# A nanobody against an SMI1/KNR4 family protein

A tryptophan on one strand of the target lay in the middle of the site, offering a broad ring for nonpolar contact and a ring NH for hydrogen bonding. The target was an SMI1/KNR4 family protein from the Terrabacteria group, and the binder was a 112-residue nanobody. Every structure and outcome here was computed rather than measured, so each effect reflects a prediction of how well the two proteins fit.

Target sequence: MFPPQEAGPGLDADRESNGIEGEYGDGLVWSADRIAVENRTLRADAELATLYMPFDSLLFFADAGNGDLFALLPRIDRPDVFVWNHEDDSRTWAAPSLATYLEWRSTGQIEL

Starting nanobody: EVQLVESGGGLVQAGGSLRLSCVASGITVSGRQLAWYRQPPGNERDWVATIGKRRILYADSVKGRFTVSRDNAKNTLYLQMNSLEPEDTATYYCWDPYNFIWGQGTLVTVSS

Predicted starting complex, target first:
Amino acid sequence: MFPPQEAGPGLDADRESNGIEGEYGDGLVWSADRIAVENRTLRADAELATLYMPFDSLLFFADAGNGDLFALLPRIDRPDVFVWNHEDDSRTWAAPSLATYLEWRSTGQIEL
Amino acid sequence: EVQLVESGGGLVQAGGSLRLSCVASGITVSGRQLAWYRQPPGNERDWVATIGKRRILYADSVKGRFTVSRDNAKNTLYLQMNSLEPEDTATYYCWDPYNFIWGQGTLVTVSS
């Protein structure tokens, strides 16, 4: 389950534990268990640590479908969504909230 | 050191117009992702608009009334606000999401 996500986007409660699936089976928002596992795995991976700056400030919650990952910044008290680019390690703003992220993903408005 | 300095706020009648400026130092505004946010009295800071490399995105509440632009020679981001309504009353902030730097804010008060 997302930690106290009411500081961020307006994801309804029944989606927090089960995730939200995309058209091709890619999660629009991963289940809570997947979020915990993926973040733990990414933060502990020694090979990724040789390639990228630390992920400690990011809470990854979804695939962009090309190897990039969407994230929240729990350390900063803001609900904005960022995207991590796996090719150049950039961390750029994607949406002002999770609710807007879902709307924009469903309409193809997110700039990658 | 990165700094963003907003100006141009003030008291304006409903239906009026106002242009806000955000002068940047330590970064260049050209090609940079920058945003406008606002904080109404007693409320959370709300997203207004984001200017990126290819697109300018607006919150639904301001679409058609507000316009973001930049003047690269003056290293300045602008927010042109037209058809102002009392609910536009807020402190307006410029934000650099890459560096997580906010300006100090400029107060806009829209009277009925």
């Amino acid at each position: 389950m997302f930690p106290p996500q009411e500081a961020g986007p307006g994801l309804d409660a029944d989606r927090e534990s089960n995730g939200i699936e995309g058209e091709y089976g890619d999660g629009l928002v991963w289940s809570a268990d997947r979020i915990a596992v993926e973040n733990r795995t990414l933060r502990a991976d020694a090979e990724l640590a040789t390639l990228y700056m630390p992920f400690d400030s990011l809470l990854f919650f979804a695939d962009a479908g090309n190897g990039d990952l969407f994230a929240l910044l729990p350390r900063i008290d803001r609900p904005d969504v960022f995207v991590w680019n796996h090719e150049d390690d950039s961390r750029t703003w994607a949406a002002p909230s999770l609710a807007t992220y879902l709307e924009w993903r469903s309409t193809g408005q997110i700039e990658l | 050191e990165v700094q963003l300095v907003e100006s141009g706020g003030g008291l304006v009648q409903a239906g009026g117009s106002l242009r806000l400026s955000c002068v940047a130092s330590g970064i260049t505004v050209s090609g940079r992702q920058l945003a406008w946010y606002r904080q109404p009295p007693g409320n959370e800071r709300d997203w207004v608009a984001t200017i990126g490399k290819r697109r300018i995105l607006y919150a639904d509440s301001v679409k058609g009334r507000f316009t973001v632009s930049r003047d690269n020679a003056k290293n300045t981001l602008y927010l042109q606000m037209n058809s102002l309504e009392p609910e536009d009353t807020a402190t307006y902030y410029c934000w650099d999401p890459y560096n997580f730097i906010w300006g100090q804010g400029t107060l806009v008060t829209v009277s009925s």

Residues are numbered sequentially along each chain, not by an antibody scheme, and all swaps were made in the nanobody. That central tryptophan, target Trp93, was initially surrounded by the binder's Gln33, Tyr37, Trp47, Thr50, Trp95 and Pro97. On one side, CDR3 met target Leu73, Ile76 and Phe82. On the other, CDR2 reached target Trp104 and Gln109. Each round was compared with the working design, the best found up to that point.

Round 1. Phe100Tyr, in CDR3, ranked worse and was dropped. The phenylalanine had rested against target Leu73, Ile76 and Phe82, whereas tyrosine kept Leu73 and Phe82 but lost Ile76. The added hydroxyl found no hydrogen-bond partner on the target and probably suited this nonpolar patch poorly.

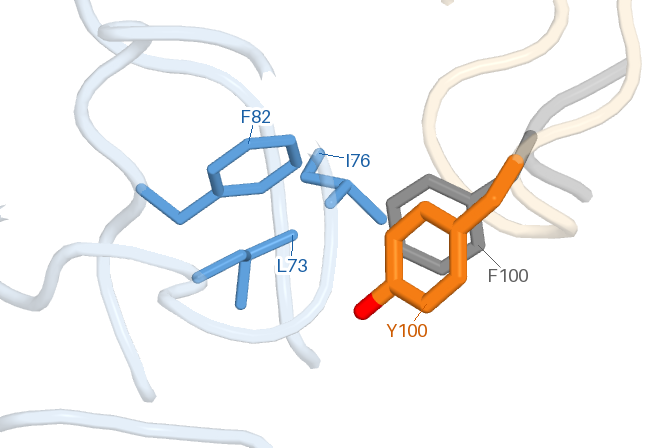
Phe100Tyr beside target Leu73, Ile76 and Phe82, with the old side chain gray, the new one orange and target residues blue. Throughout, dashed lines are the polar contacts of just the one model drawn; the discussion ignores those that don't recur across predictions.

Round 2. Leu57Arg, in CDR2, ranked far worse. Leucine had lain against target Trp104, and with arginine the complex could no longer be placed reliably. A long, charged side chain may have been hard to accommodate on this aromatic surface. Leu57 stayed.

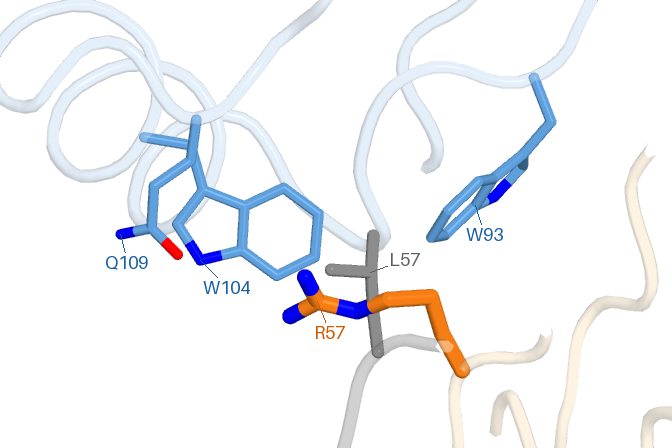
Leu57Arg near target Trp93, Trp104 and Gln109.

Round 3. Gly52Ser and Arg55Thr, both in CDR2, together ranked better and entered the working design. Position 52 had no consistent contact with the target before or after. Arg55 had hydrogen-bonded to the backbone of target Gln109, while Thr55 only grazed target Glu111. These contacts did not explain the gain, and neither swap could be credited alone.

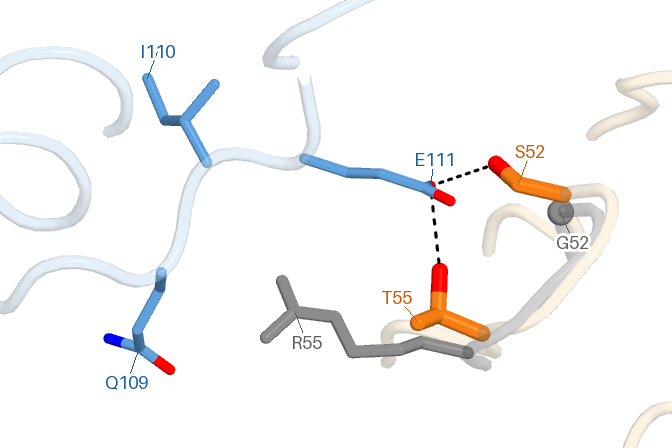
Arg55Thr and Gly52Ser, shown with target Gln109, Ile110 and Glu111.

Round 4. With Gln33Tyr, in CDR1, the design ranked far worse. Glutamine had both leaned on target Trp93 and hydrogen-bonded to its backbone. The tyrosine variant gave no dependable model of the complex, perhaps because a rigid, bulky ring could not reproduce the reach of the slender amide. Gln33 was kept.

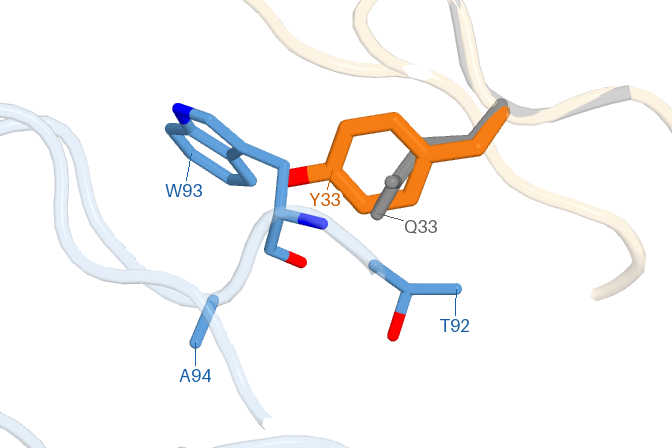
Gln33Tyr, laid onto the earlier design's pose, beside target Thr92, Trp93 and Ala94.

Round 5. Ser52Gly and Leu57Val, in CDR2, ranked worse as a pair and were discarded. Position 52 again made no lasting target contact. Valine touched target Trp93 as well as Trp104, but framework Tyr37 lost its contact with target Arg78 and its hydrogen bond to target Trp93. The binder may have shifted in the site, though either swap could have been responsible.

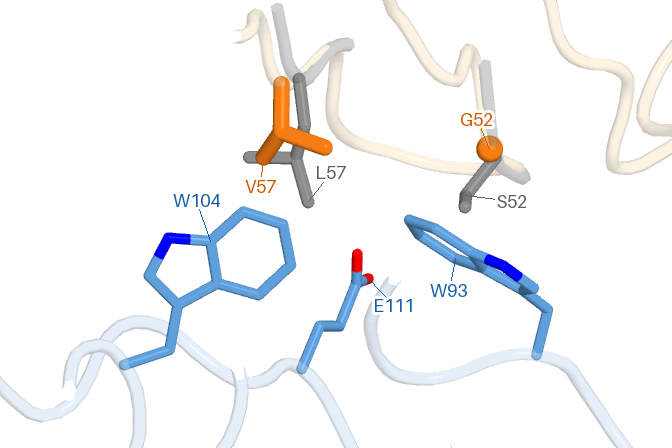
Leu57Val and Ser52Gly, shown with target Trp93, Trp104 and Glu111.

Round 6. Thr50Phe, in CDR2, left the design ranking far worse, so threonine remained. Both side chains touched target Trp93, but with phenylalanine the hydrogen bond from binder Tyr37 to that tryptophan disappeared. The larger ring plausibly disturbed a close arrangement of neighbours around it.

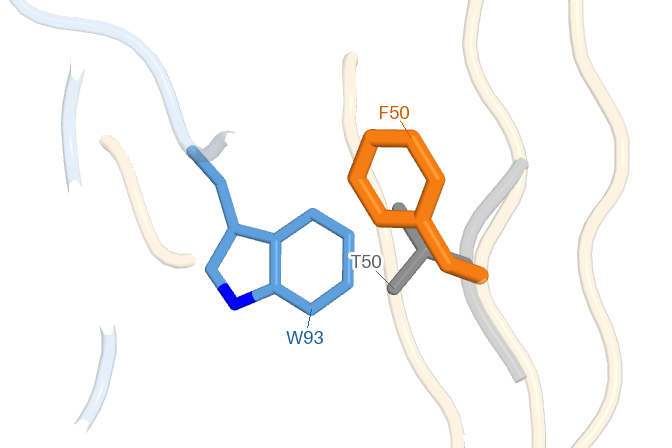
Thr50Phe against target Trp93.

Round 7. The CDR3 pair Trp95Phe and Phe100Tyr ranked far worse and was set aside. Trp95 had spanned target Asp80, Phe82 and Trp93, and Phe100 had covered the adjoining nonpolar patch. The variant had no convincing docked arrangement. Phe100Tyr alone had cost less in round 1, which suggested that shrinking Trp95 added to the damage.

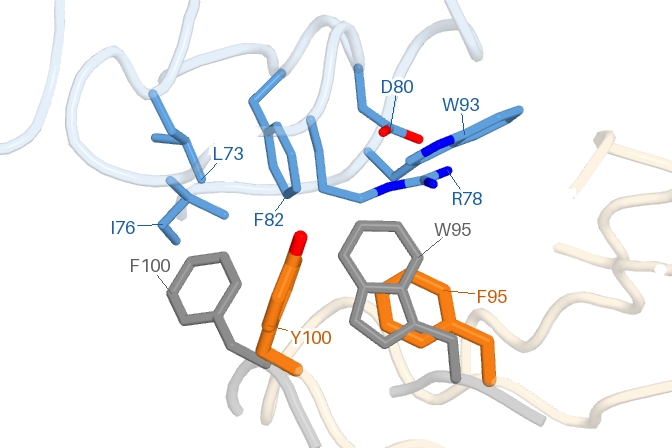
Phe100Tyr and Trp95Phe among target Leu73, Ile76, Arg78, Asp80, Phe82 and Trp93.

Round 8. Phe100Leu ranked better and was carried forward. Leucine retained the contacts with target Leu73 and Ile76 and gave up the one with Phe82. Since the design improved while touching less, the likely advantage was shape: a branched aliphatic side chain may have nested against these two aliphatic residues more comfortably than a flat ring.

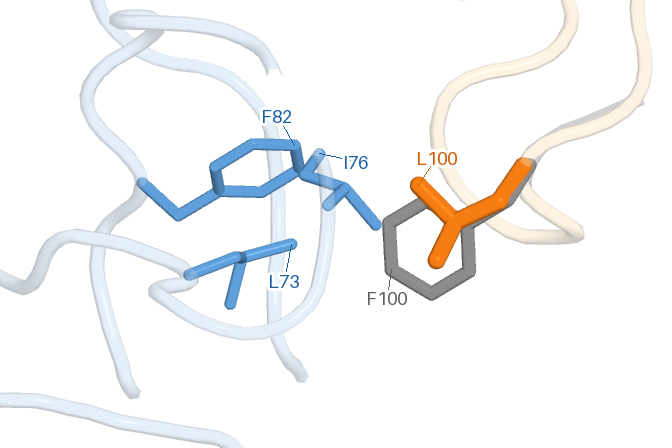
Phe100Leu beside target Leu73, Ile76 and Phe82.

Round 9. Pro97Asp, in CDR3, ranked far worse. Proline had sat against the rings of target Phe82 and Trp93, and without it the prediction failed to settle on a binding mode. Aspartate would have put a charge against aromatic surface while also removing a restraint on the loop's backbone. The working design kept Pro97.

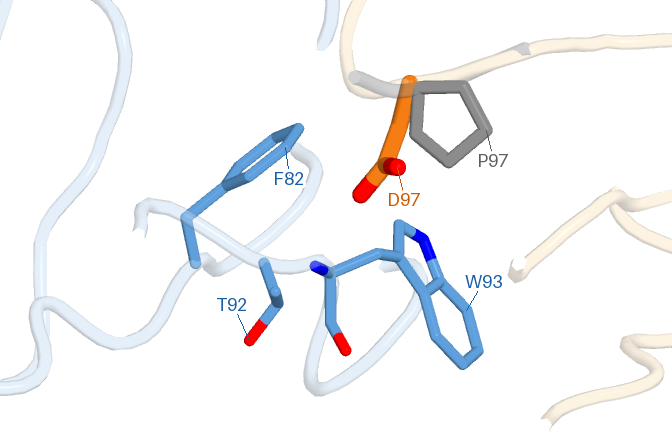
Pro97Asp, laid onto the earlier design's pose, near target Phe82, Thr92 and Trp93.

Round 10. Leu57Tyr ranked better and joined the working design. Where leucine had touched only target Trp104, tyrosine lay against both Trp93 and Trp104 and hydrogen-bonded to the backbone of target Gln109 and Glu111. The backbones of binder Lys53 and Arg54 also gained hydrogen bonds to Glu111, and Arg54 came to rest against it. Tyrosine appeared to suit a boundary between aromatic and polar surface, with its ring on one and its hydroxyl reaching the other.

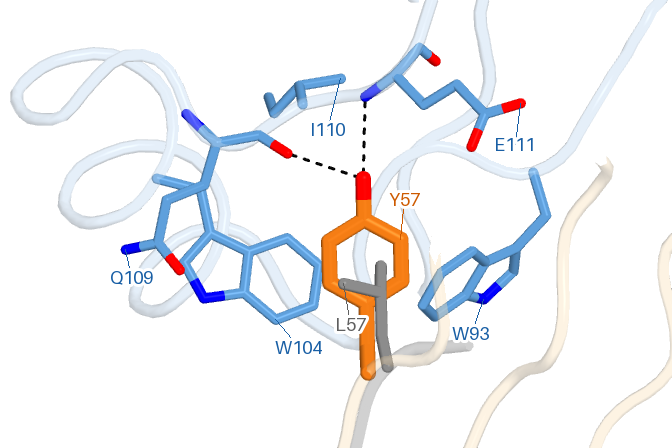
Leu57Tyr with target Trp93, Trp104, Gln109, Ile110 and Glu111.

Round 11. Thr55Ser ranked about the same, and threonine was retained. By this stage Thr55 hydrogen-bonded to target Glu111 through both backbone and side chain, and serine did likewise. The methyl group that distinguishes threonine seemed to contribute little.

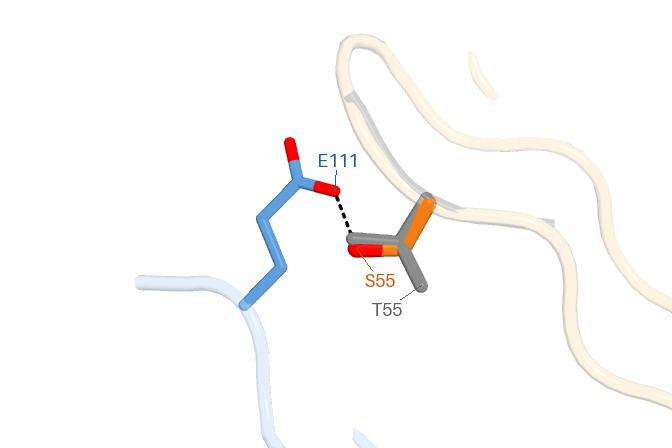
Thr55Ser beside target Glu111.

Round 12. Combining Thr50Trp with Arg54Glu in CDR2 gave a design that ranked far worse, and neither was kept. Thr50 had touched target Trp93, while Arg54 had made a salt bridge, a backbone hydrogen bond and close contact with target Glu111. No trustworthy complex emerged for the variant. Crowding at position 50 and repulsion between the glutamates were both plausible, and this round could not separate them.

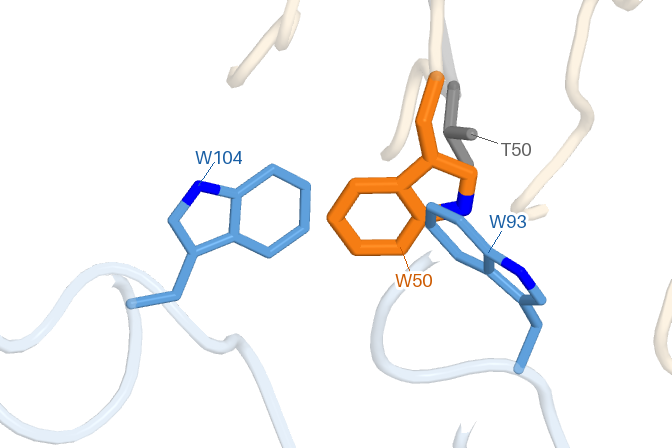
Thr50Trp near target Trp93 and Trp104.

Round 13. Tyr57Thr ranked worse, so tyrosine stayed. Threonine merely brushed target Trp104, losing the contact with target Trp93 and the hydrogen bonds to the target backbone. The ties that binder Lys53 and Arg54 had gained to target Glu111 in round 10 also went. A hydroxyl on so short a side chain apparently could not stand in for one held at the end of a ring.

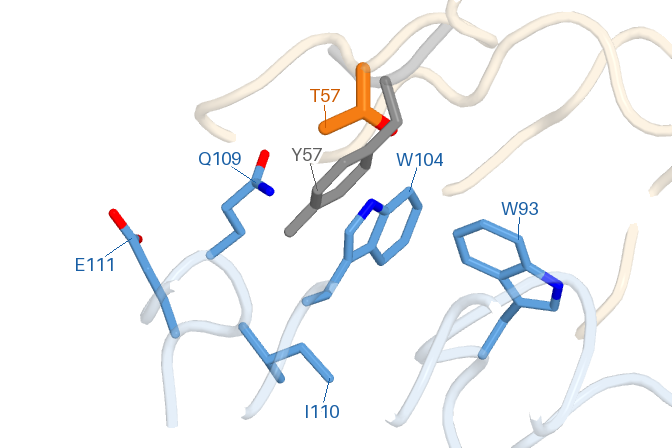
Tyr57Thr with target Trp93, Trp104, Gln109, Ile110 and Glu111.

Round 14. Arg54Ile left the ranking essentially unchanged and was not adopted. Isoleucine gave up the salt bridge to target Glu111 but still lay against that residue and kept the backbone hydrogen bond. The positive charge therefore seemed dispensable, as is often the case for ion pairs that compete with water.

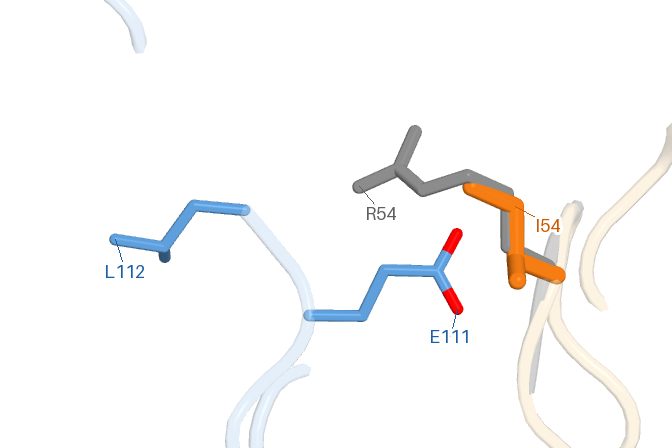
Arg54Ile beside target Glu111 and Leu112.

Round 15. After Thr50Asn the design ranked far worse, and the swap was rejected. Asparagine still touched target Trp93, but hydrogen bonds vanished across the interface: binder Tyr37 to target Trp93, the binder Arg45 backbone to target Arg78, and the binder Lys53 backbone to target Glu111. Since both a large ring and a modest amide had failed here, the position probably depended on threonine's compact, branched shape.

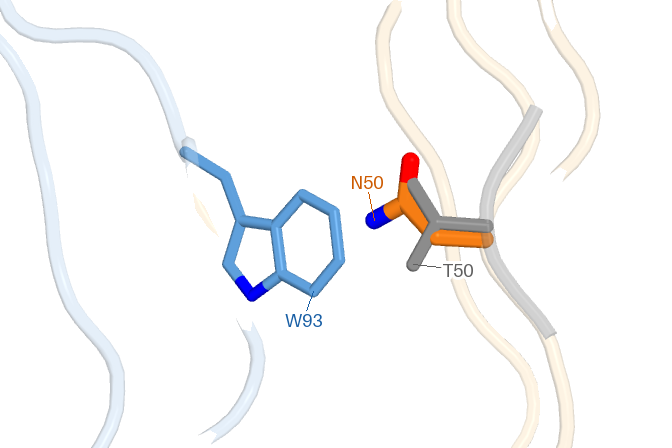
Thr50Asn against target Trp93.

Round 16. Thr55Leu in CDR2 and Trp95Tyr in CDR3 together ranked far worse and were not carried forward. Leucine touched target Glu111 but made none of threonine's hydrogen bonds to it. Tyr95 held no persistent target contact, where tryptophan had bridged target Asp80, Phe82 and Trp93. Binder Lys53 also lost its backbone bond to Glu111, and binder Tyr57 lost touch with Trp93. With both sides of the interface altered, the blame could not be divided.

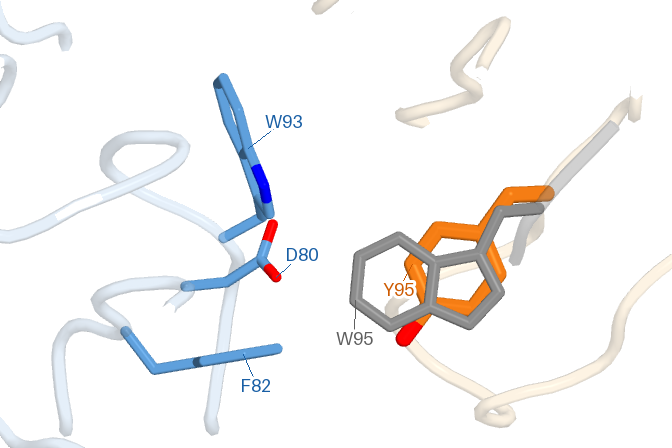
Trp95Tyr near target Asp80, Phe82 and Trp93.

Round 17. Tyr57Glu with Trp95Phe ranked far worse, leaving the working design as it was. Both original rings had contacted target Trp93, and the variant's position on the target became uncertain. Glutamate would have brought negative charge near target Trp104 and Glu111, while phenylalanine offered less surface than tryptophan. Either or both could have accounted for the result.

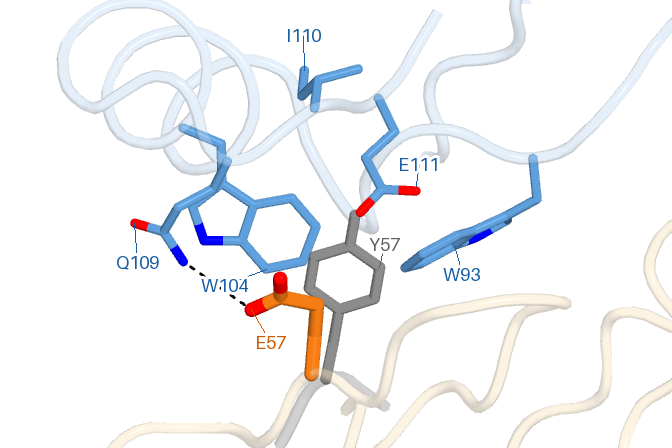
Tyr57Glu with target Trp93, Trp104, Gln109, Ile110 and Glu111.

Round 18. Leu100Gly ranked worse, and leucine was kept. Lacking a side chain, glycine left target Leu73 and Ile76 without their partner. Binder Trp95 also lost contact with target Phe82, and binder Tyr37 lost its hydrogen bond to target Trp93. Leucine thus seemed both to cover its own patch and to help hold neighbouring contacts in place.

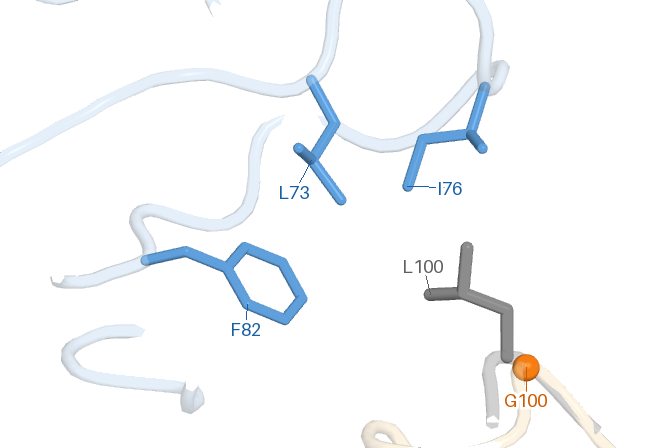
Leu100Gly beside target Leu73, Ile76 and Phe82.

The best design overall was the one reached in round 10, carrying Gly52Ser, Arg55Thr, Leu57Tyr and Phe100Leu. It ranked far better than the starting nanobody, and its interface was predicted with confidence.

Final nanobody: EVQLVESGGGLVQAGGSLRLSCVASGITVSGRQLAWYRQPPGNERDWVATISKRTIYYADSVKGRFTVSRDNAKNTLYLQMNSLEPEDTATYYCWDPYNLIWGQGTLVTVSS

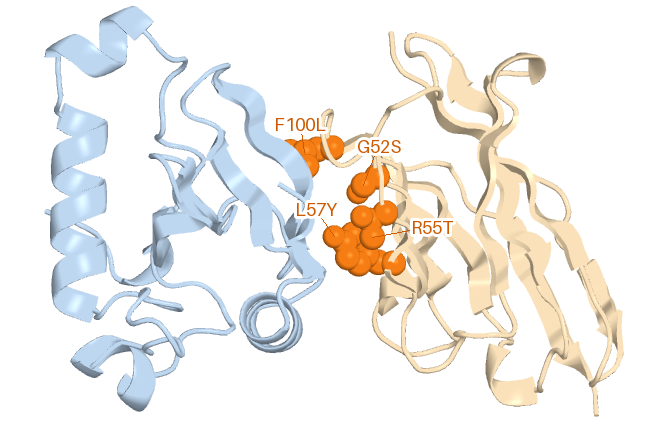
The final complex, with the target pale blue, the binder pale orange and the side chains that differ from the start as orange spheres.

The predictions favored a binder that enclosed target Trp93 closely, with glutamine at position 33 to reach its backbone, a compact threonine at 50 and proline at 97. Tryptophan at 95 linked it to target Phe82 and Asp80, and every smaller ring tried there fared badly, although always alongside another swap. The framework residues Tyr37, Arg45, Trp47 and Trp102 completed the modelled interface but were never varied. Loss of the hydrogen bond from binder Tyr37 to target Trp93 repeatedly accompanied poorer designs.

On one flank, the predictions favored a medium-sized aliphatic side chain at 100, with leucine preferred for target Leu73 and Ile76. On the other, they favored tyrosine at 57, joining the two target tryptophans to the backbone of target Gln109 and Glu111. Threonine or serine at 55 served equally in bonding to Glu111, and position 54 accepted arginine or isoleucine with the same backbone bond. The changes to avoid, by these predictions, were a bulky ring at 33 or 50, an amide at 50, charge at 57 or 97, a short side chain at 57, and either tyrosine or glycine at 100.